A tyrosine just short of the C terminus is the most distinctive residue of this site on an NTF2 domain-containing protein from flowering plants (Mesangiospermae). Its aromatic ring shares the surface with leucines, phenylalanines, a proline and several charged side chains.

The target sequence is: MEEHVEMVGRAFVDHYYHLFDKDRAALSSLYQQTSMLTFEGQKIVGVEEISSKLNQLPFDQCQHEVSTIDSQPSSCTGGIMVFVSGSLQLPGEEHHLRFSQMFHLIPTPQGSFYVQNDIFRLNYG

The starting design, a 63-residue minibinder, is: SRAERRREYRRVERIYEGILAAYGEIFRRRLAAGELSEDDIGRYKLLFRVLRKDMALALAPYQ

Computed backbone of the complex, before any changes:
């Protein structure tokens, strides 16, 4: 049970950042109309709105480097909470941004997952 | 409407100004305390550049 949750969390994180870094427009497929993204305190609801925000971010050709992943089953049936810490490299910048991100993943009837909640912070505190 | 755009502009502006002020205060305090290496200072400068750019992009629809 616990191994399954960890495997799903790792696979989702690998997939998410691969899409973010290589095909950001495809991220919209991971959200639904009830999904909420909080980006540095800005709250955004809905697939189109979230996709628009993510594609407008000044992170073109960025590379996410994941340092840690924590995964827990949530109180929802089959739901998984995932917490990520890592760094974000931007082309032409010698320094990396530190970040943390939380995903709440909900199973779909097709056996995949969608992101119900997403919270992103640049860690400089 | 124009009034709605101004309200949204102010709402988004306050969010970004709040976080920039919070990170700015942390940076200034740690710098004065001698807690930051040159590398740390560079990381904060990048943070501020990125957040200000994101702010400009986030505000653009409400101009």

All structures and outcomes here are computed, so each verdict reflects a predicted interface and no measured affinity. Binder helix 1 lies against target G41, Q42 and the C-terminal tyrosine, Y124, while helix 2 runs from target H95 past L97 and L122 to P58. Each variant is compared with its parent, the best design at that point.

The first variant, Y23→L/I26→A/R43→E, is predicted to be very harmful. In the parent, binder Y23 hydrogen bonds to the backbone of target L122 and rests on Y124, binder I26 meets target G125, and binder R43 touches target H95 and Y124. The variant cannot be placed reliably, and the two smaller side chains on helix 1 cannot be judged apart from the charge reversal on helix 2.

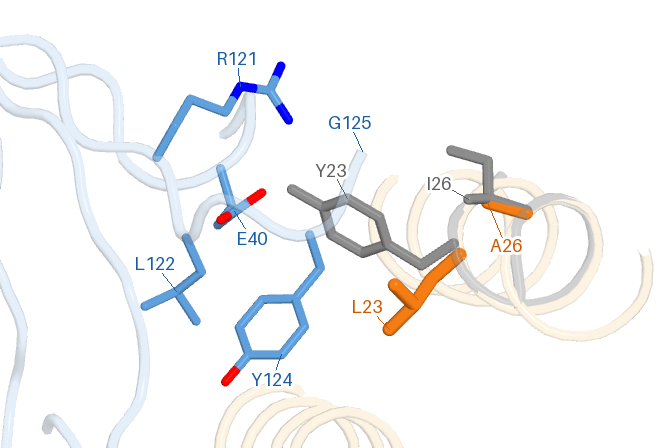
Y23→L and I26→A are overlaid on the parent's pose, with old side chains gray, new ones orange and target residues, including L122, Y124 and G125, blue. Each close-up shows one of several predicted models, with close polar atoms joined by dashes; only those that persist from model to model count as bonds in the text.

G42→Q, in helix 2, is predicted to be harmless, with no clear gain. The glycine only grazes target H95, whereas glutamine reaches far enough to lie against it. Binder D39 also gains packing there, but binder L46 loses it, so the changes may cancel. The parent is retained.

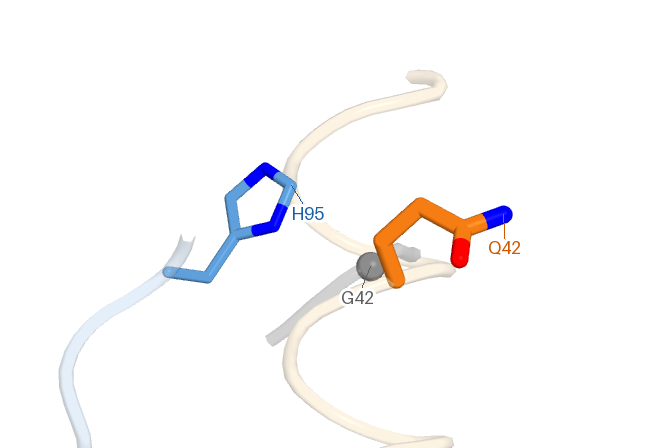
G42→Q is shown beside target H95.

The binder edit K53→N is predicted to be harmful. This helix 2 lysine leans on target P58, plausibly through the hydrocarbon portion of its side chain. A short, polar asparagine may cover the proline ring less well, although the variant's placement is too uncertain to confirm this.

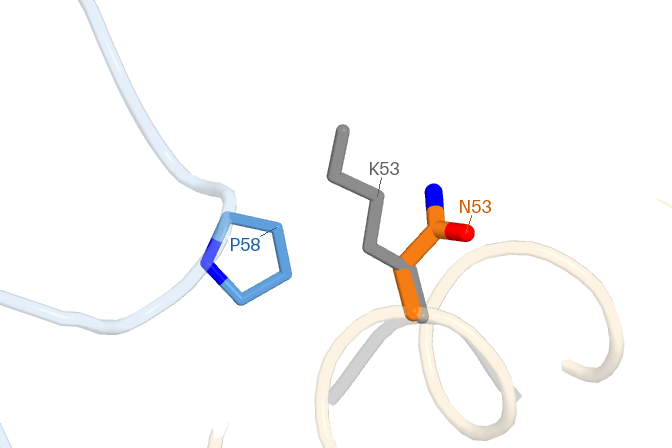
Binder K53→N appears next to target P58.

For L51→Y, the predicted effect is strongly harmful. The parent's leucine, midway along helix 2, makes a nonpolar contact with target L122. No dependable arrangement emerges with tyrosine, whose larger, rigid ring may not fit the space between the chains.

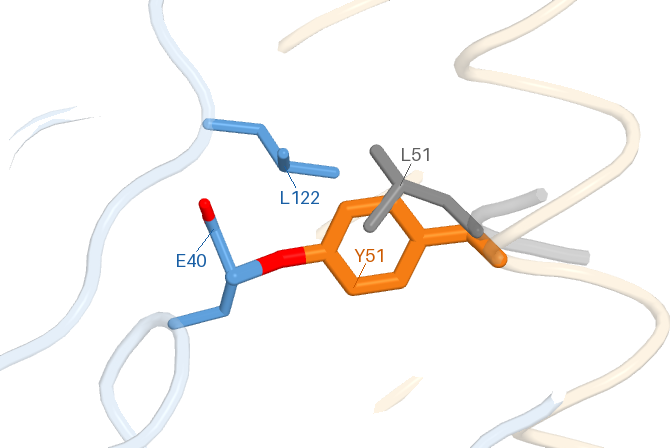
L51→Y is drawn with target E40 and L122.

Binder L57→V is predicted to be harmless, leaving the design about level with the parent. Near the end of helix 2, the leucine touches target P58, while the valine touches target Q56 instead. One modest contact appears to substitute for another, and the edit is not carried forward.

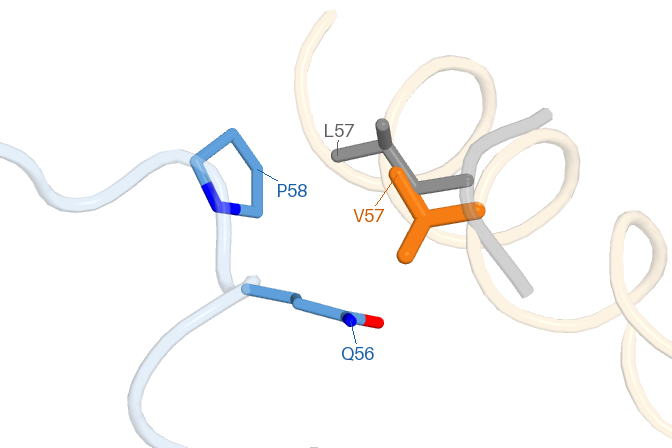
Binder L57→V is shown with target Q56 and P58.

D54→Y is predicted to be very harmful. In helix 2 of the parent, the aspartate forms a salt bridge with target K53 and sits against P58. Tyrosine removes the charge and adds considerable bulk. Crowding is a possible cause, but without a trustworthy model of the complex the two effects cannot be separated.

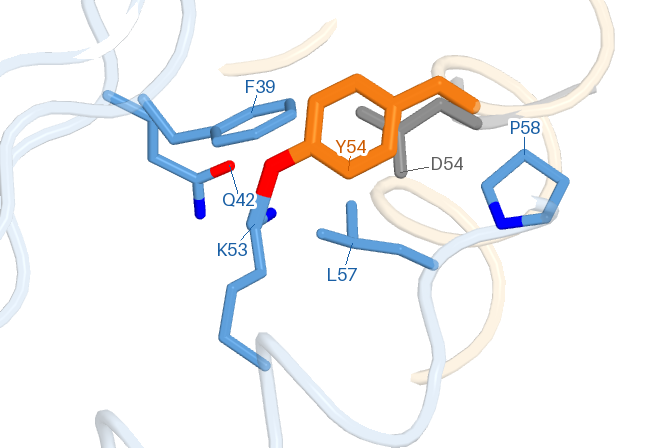
D54→Y is shown among target F39, Q42, K53, L57 and P58.

Together, V12→T/L46→F/A58→L are predicted to be highly harmful. Binder V12 and A58 only skim the target near Q42, whereas binder L46 nestles among target E93, H95, H96 and L97. Phenylalanine could be too large for that loop, but the variant's position is unresolved and either accompanying edit could contribute.

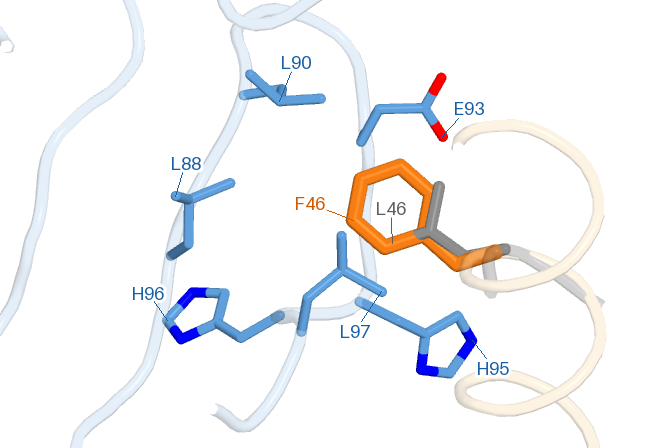
L46→F is drawn with nearby target residues, including E93, H95, H96 and L97.

The combination G42→A/R43→E/L57→A, all in helix 2, is predicted to be very harmful. It alters two binder positions beside target H95 and shortens the leucine that meets target P58, leaving no reliable placement. Both variants containing R43→E fare badly, perhaps because target E93 and E94 make that loop unwelcoming to another acid, although neither tests the edit alone.

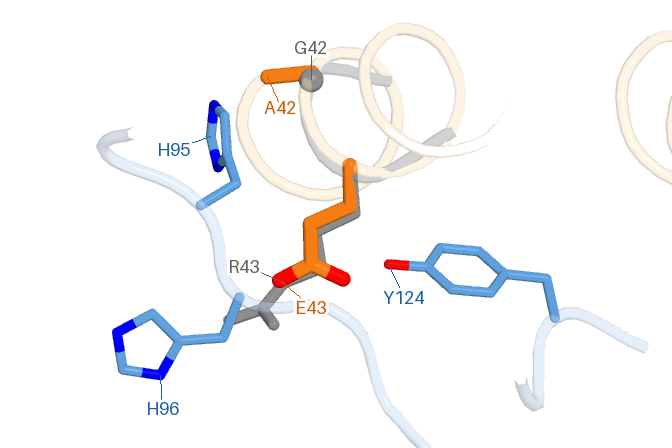
R43→E and G42→A are overlaid on the parent's pose near target H95, H96 and Y124.

I26→M/L47→Y/V50→L is predicted to be harmful. In the parent, binder I26 touches target G125, binder L47 lies on target L122 and Y124, and binder V50 meets target F59 and L97. Enlarging two neighbouring helix 2 side chains may overfill this hydrophobic patch, but the new contacts are uncertain and no single edit can be blamed.

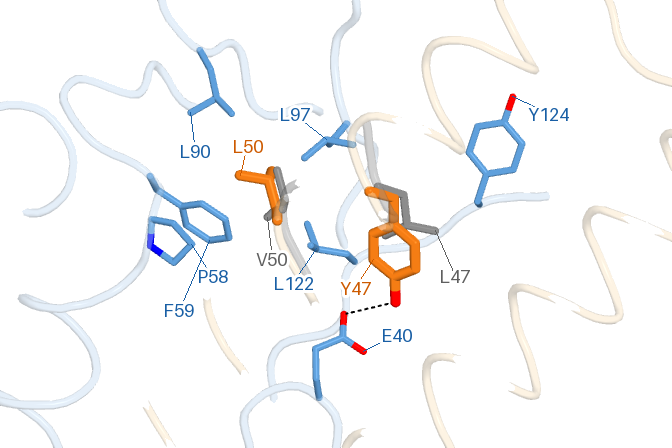
V50→L and L47→Y are shown with target residues including F59, L97, L122 and Y124.

On its own, L46→R is predicted to be harmful. The helix 2 leucine fits against target E93, H95, H96 and L97. Arginine might in principle pair with the glutamate, yet no convincing complex results, suggesting that a compact nonpolar side chain suits this spot better than a long, charged one.

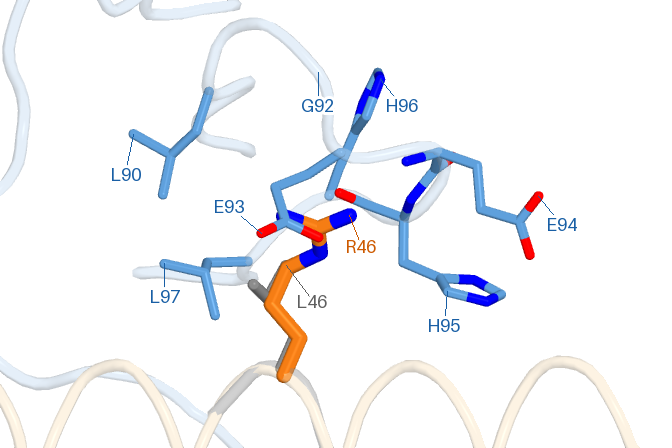
L46→R is superimposed on the parent's pose beside target L90 and residues G92 to L97.

A strongly harmful effect is predicted for binder L57→K. The edit puts a charge where leucine covers target P58, and the resulting orientation is uncertain. Since valine is tolerated here, nonpolar character probably matters more at this end of helix 2 than the exact shape of leucine.

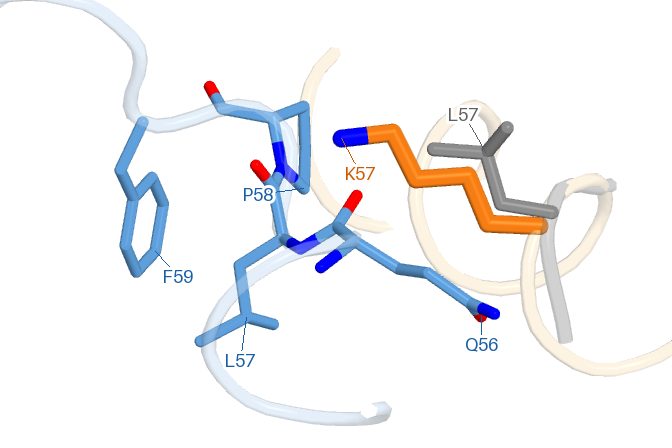
Binder L57→K is overlaid on the parent's pose with target Q56, L57, P58 and F59.

Y23→A is predicted to be very helpful. The helix 1 tyrosine gives up its hydrogen bond to the backbone of target L122, but alanine still touches target Y124, and binder I19 and I26 now settle against that ring too. Elsewhere, binder R43 loses its contacts with Y124 and binder L51 leaves L122. Removing a bulky side chain may let helix 1 fit more closely around the target tyrosine, outweighing these losses. This variant becomes the parent.

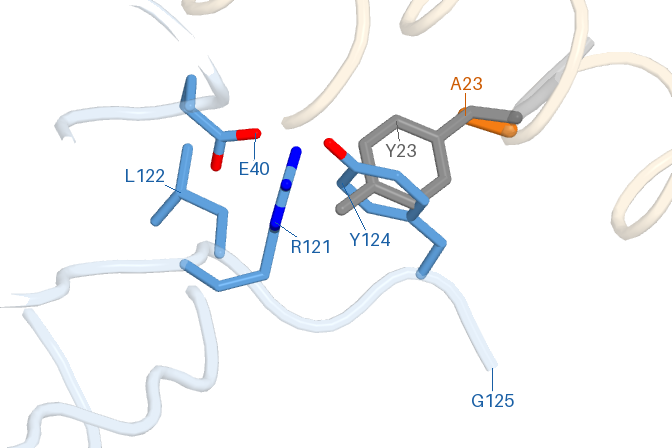
Y23→A is shown with target E40, R121, L122, Y124 and G125.

In this parent, I19→N is predicted to be very harmful. The helix 1 isoleucine rests against target E40 and Y124, and the asparagine variant has no well-defined placement. In these surroundings, the polar amide apparently fails to make up for the lost nonpolar packing.

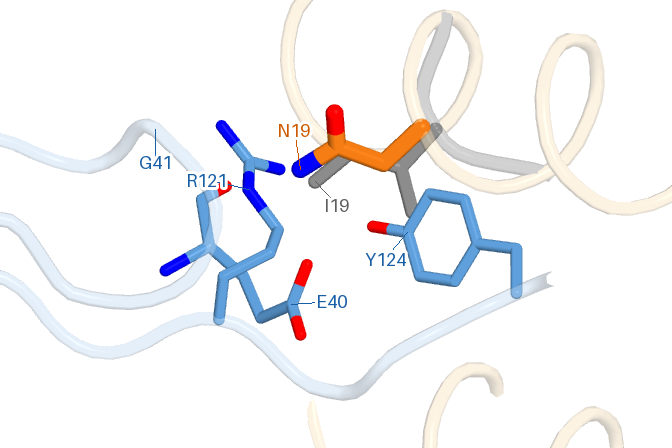
I19→N is superimposed on the parent's pose near target E40, G41, R121 and Y124.

I26→A/L51→I/D54→L is predicted to be helpful. Binder position 26 largely withdraws from target Y124, while position 51 shifts from target E40 onto that ring. Binder L54 trades the salt bridge with target K53 for contact with F39, and still touches P58. Binder Y16 also loses its hydrogen bonds to target Q42 and K53 and comes to rest on E40. Better hydrophobic coverage may explain the gain, though no edit can be credited individually. All three pass into the new parent.

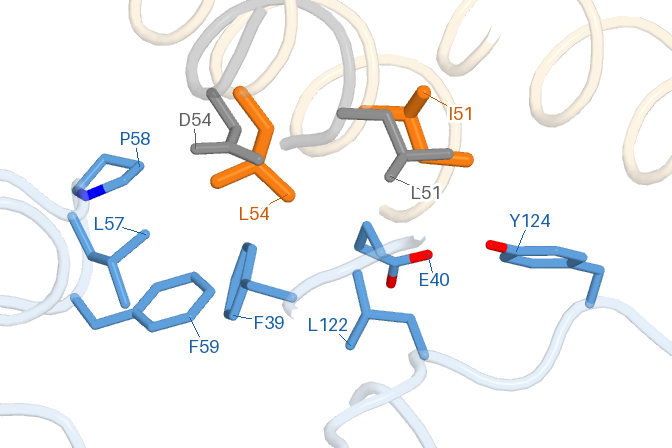
D54→L and L51→I are drawn with target residues including F39, E40, P58 and Y124.

The variant Y16→E/A22→W/L46→Y is predicted to be highly harmful. It replaces a ring lying on target E40 with a like charge, puts tryptophan where alanine just brushes target Y124, and enlarges the leucine that meets target E93, H95 and L97. Repulsion and crowding are both plausible, but the complex is too uncertain to distinguish them.

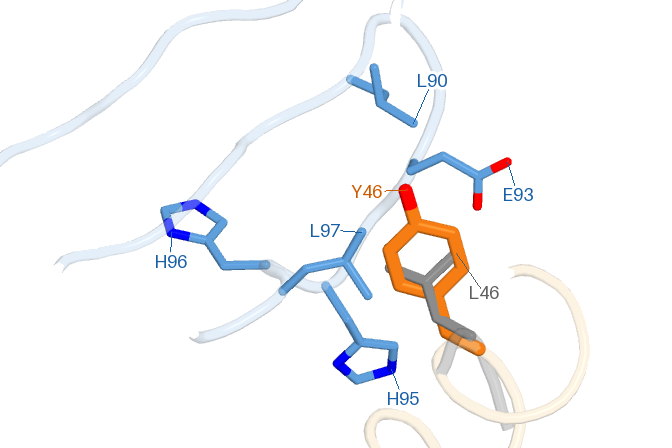
L46→Y is shown beside target L90, E93, H95, H96 and L97.

Made in the current parent, I19→N is predicted to be helpful. Where isoleucine simply lies against target E40 and Y124, asparagine hydrogen bonds to the E40 backbone and to target R121 while staying on Y124. An amide suits this role because it can both donate and accept hydrogen bonds. Binder Y16 also regains its bond to target Q42, and binder A22 closes onto Y124. The same edit is very harmful before I26→A/L51→I/D54→L, so those changes may position helix 1 where the amide can reach its partners. N19 is carried forward.

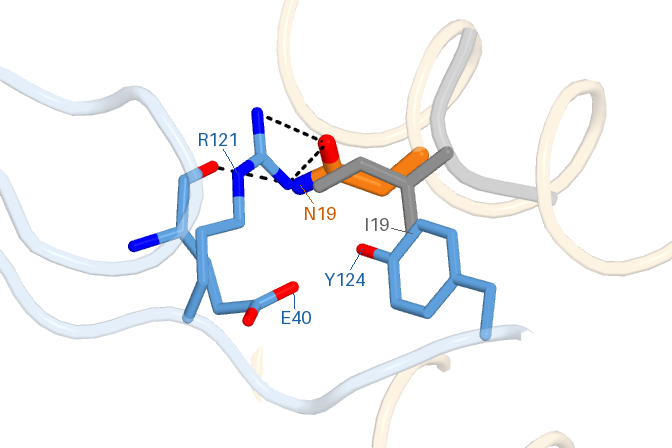
I19→N is drawn with target E40, R121 and Y124.

N19→R is predicted to be very harmful. Arginine exchanges the asparagine's hydrogen bonds for a salt bridge with target E40 and a bond to the backbone of target L122, but it brings positive charge close to target R121. Binder Y16 and A22 also lose their packing on target E40 and Y124, respectively. Repulsion and extra length seem to cost more than the salt bridge returns.

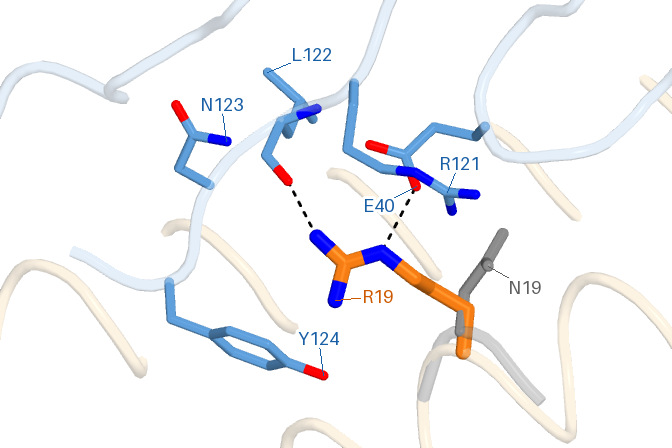
N19→R is shown among target E40, R121, L122, N123 and Y124.

For N19→M/R43→Y/L46→H, the prediction is a strongly harmful effect. Binder M19 touches target E40 and Y124 without the amide's hydrogen bonds. Binder position 43 moves from target H95 and H96 to L97 and R98, bonding to the backbones of R98 and N123, while binder H46 stays on target E93 and L97 and bonds to the H95 backbone. Losing the asparagine or the leucine may outweigh these new bonds, but the contacts alone do not explain so large a decline.

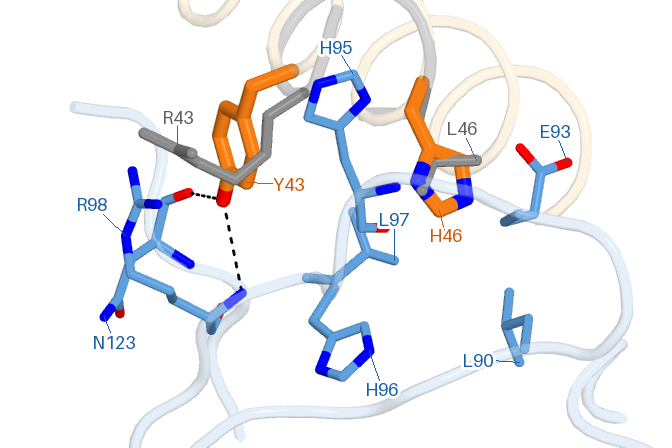
R43→Y and L46→H are drawn with target residues including E93, H95, L97, R98 and N123.

The best design overall carries I19→N/Y23→A/I26→A/L51→I/D54→L. It is predicted to be far better than the starting design, and its interface is modelled with confidence.

Its sequence is: SRAERRREYRRVERIYEGNLAAAGEAFRRRLAAGELSEDDIGRYKLLFRVIRKLMALALAPYQ

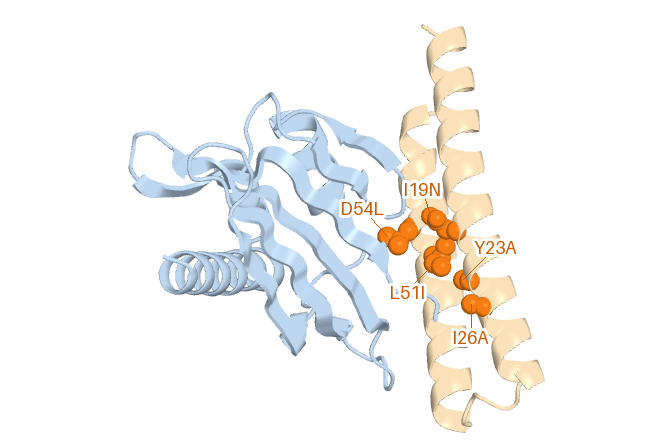
The whole final complex is shown with the target pale blue, the binder pale orange and the side chains that differ from the start as orange spheres.

The predictions favor a binder that surrounds target Y124 while leaving room for its ring. Alanine at binder position 23 gives the clearest single gain, and binder N19, A22, Y44, L47 and I51 complete the enclosure. At position 19, asparagine bridging the target E40 backbone and R121 is favored, but only in the design that also carries A26, I51 and L54. Nearby, binder V12, I15 and Y16 cover target E40 to Q42.

Along helix 2, the predictions favor medium-sized aliphatic side chains: binder L46, L47 and V50 on target L97, binder L54 on target F39 and P58, and leucine or valine at position 57. The long lysine at binder position 53 also covers the proline and is preferred to asparagine. Polar contacts from binder D39 to target H95 and from binder R49 to target E93 persist, although no variant tests them.

The predictions disfavor tyrosine at binder positions 51 and 54, arginine at 19 and 46, and lysine at 57. Glutamate at 43 and aromatic rings at 46 or 47 are also suspect, though they appear only alongside other edits. Across this site, a close fit appears to count for more than an added hydrogen bond or salt bridge, and an edit rejected in one parent can merit another test once its surroundings change.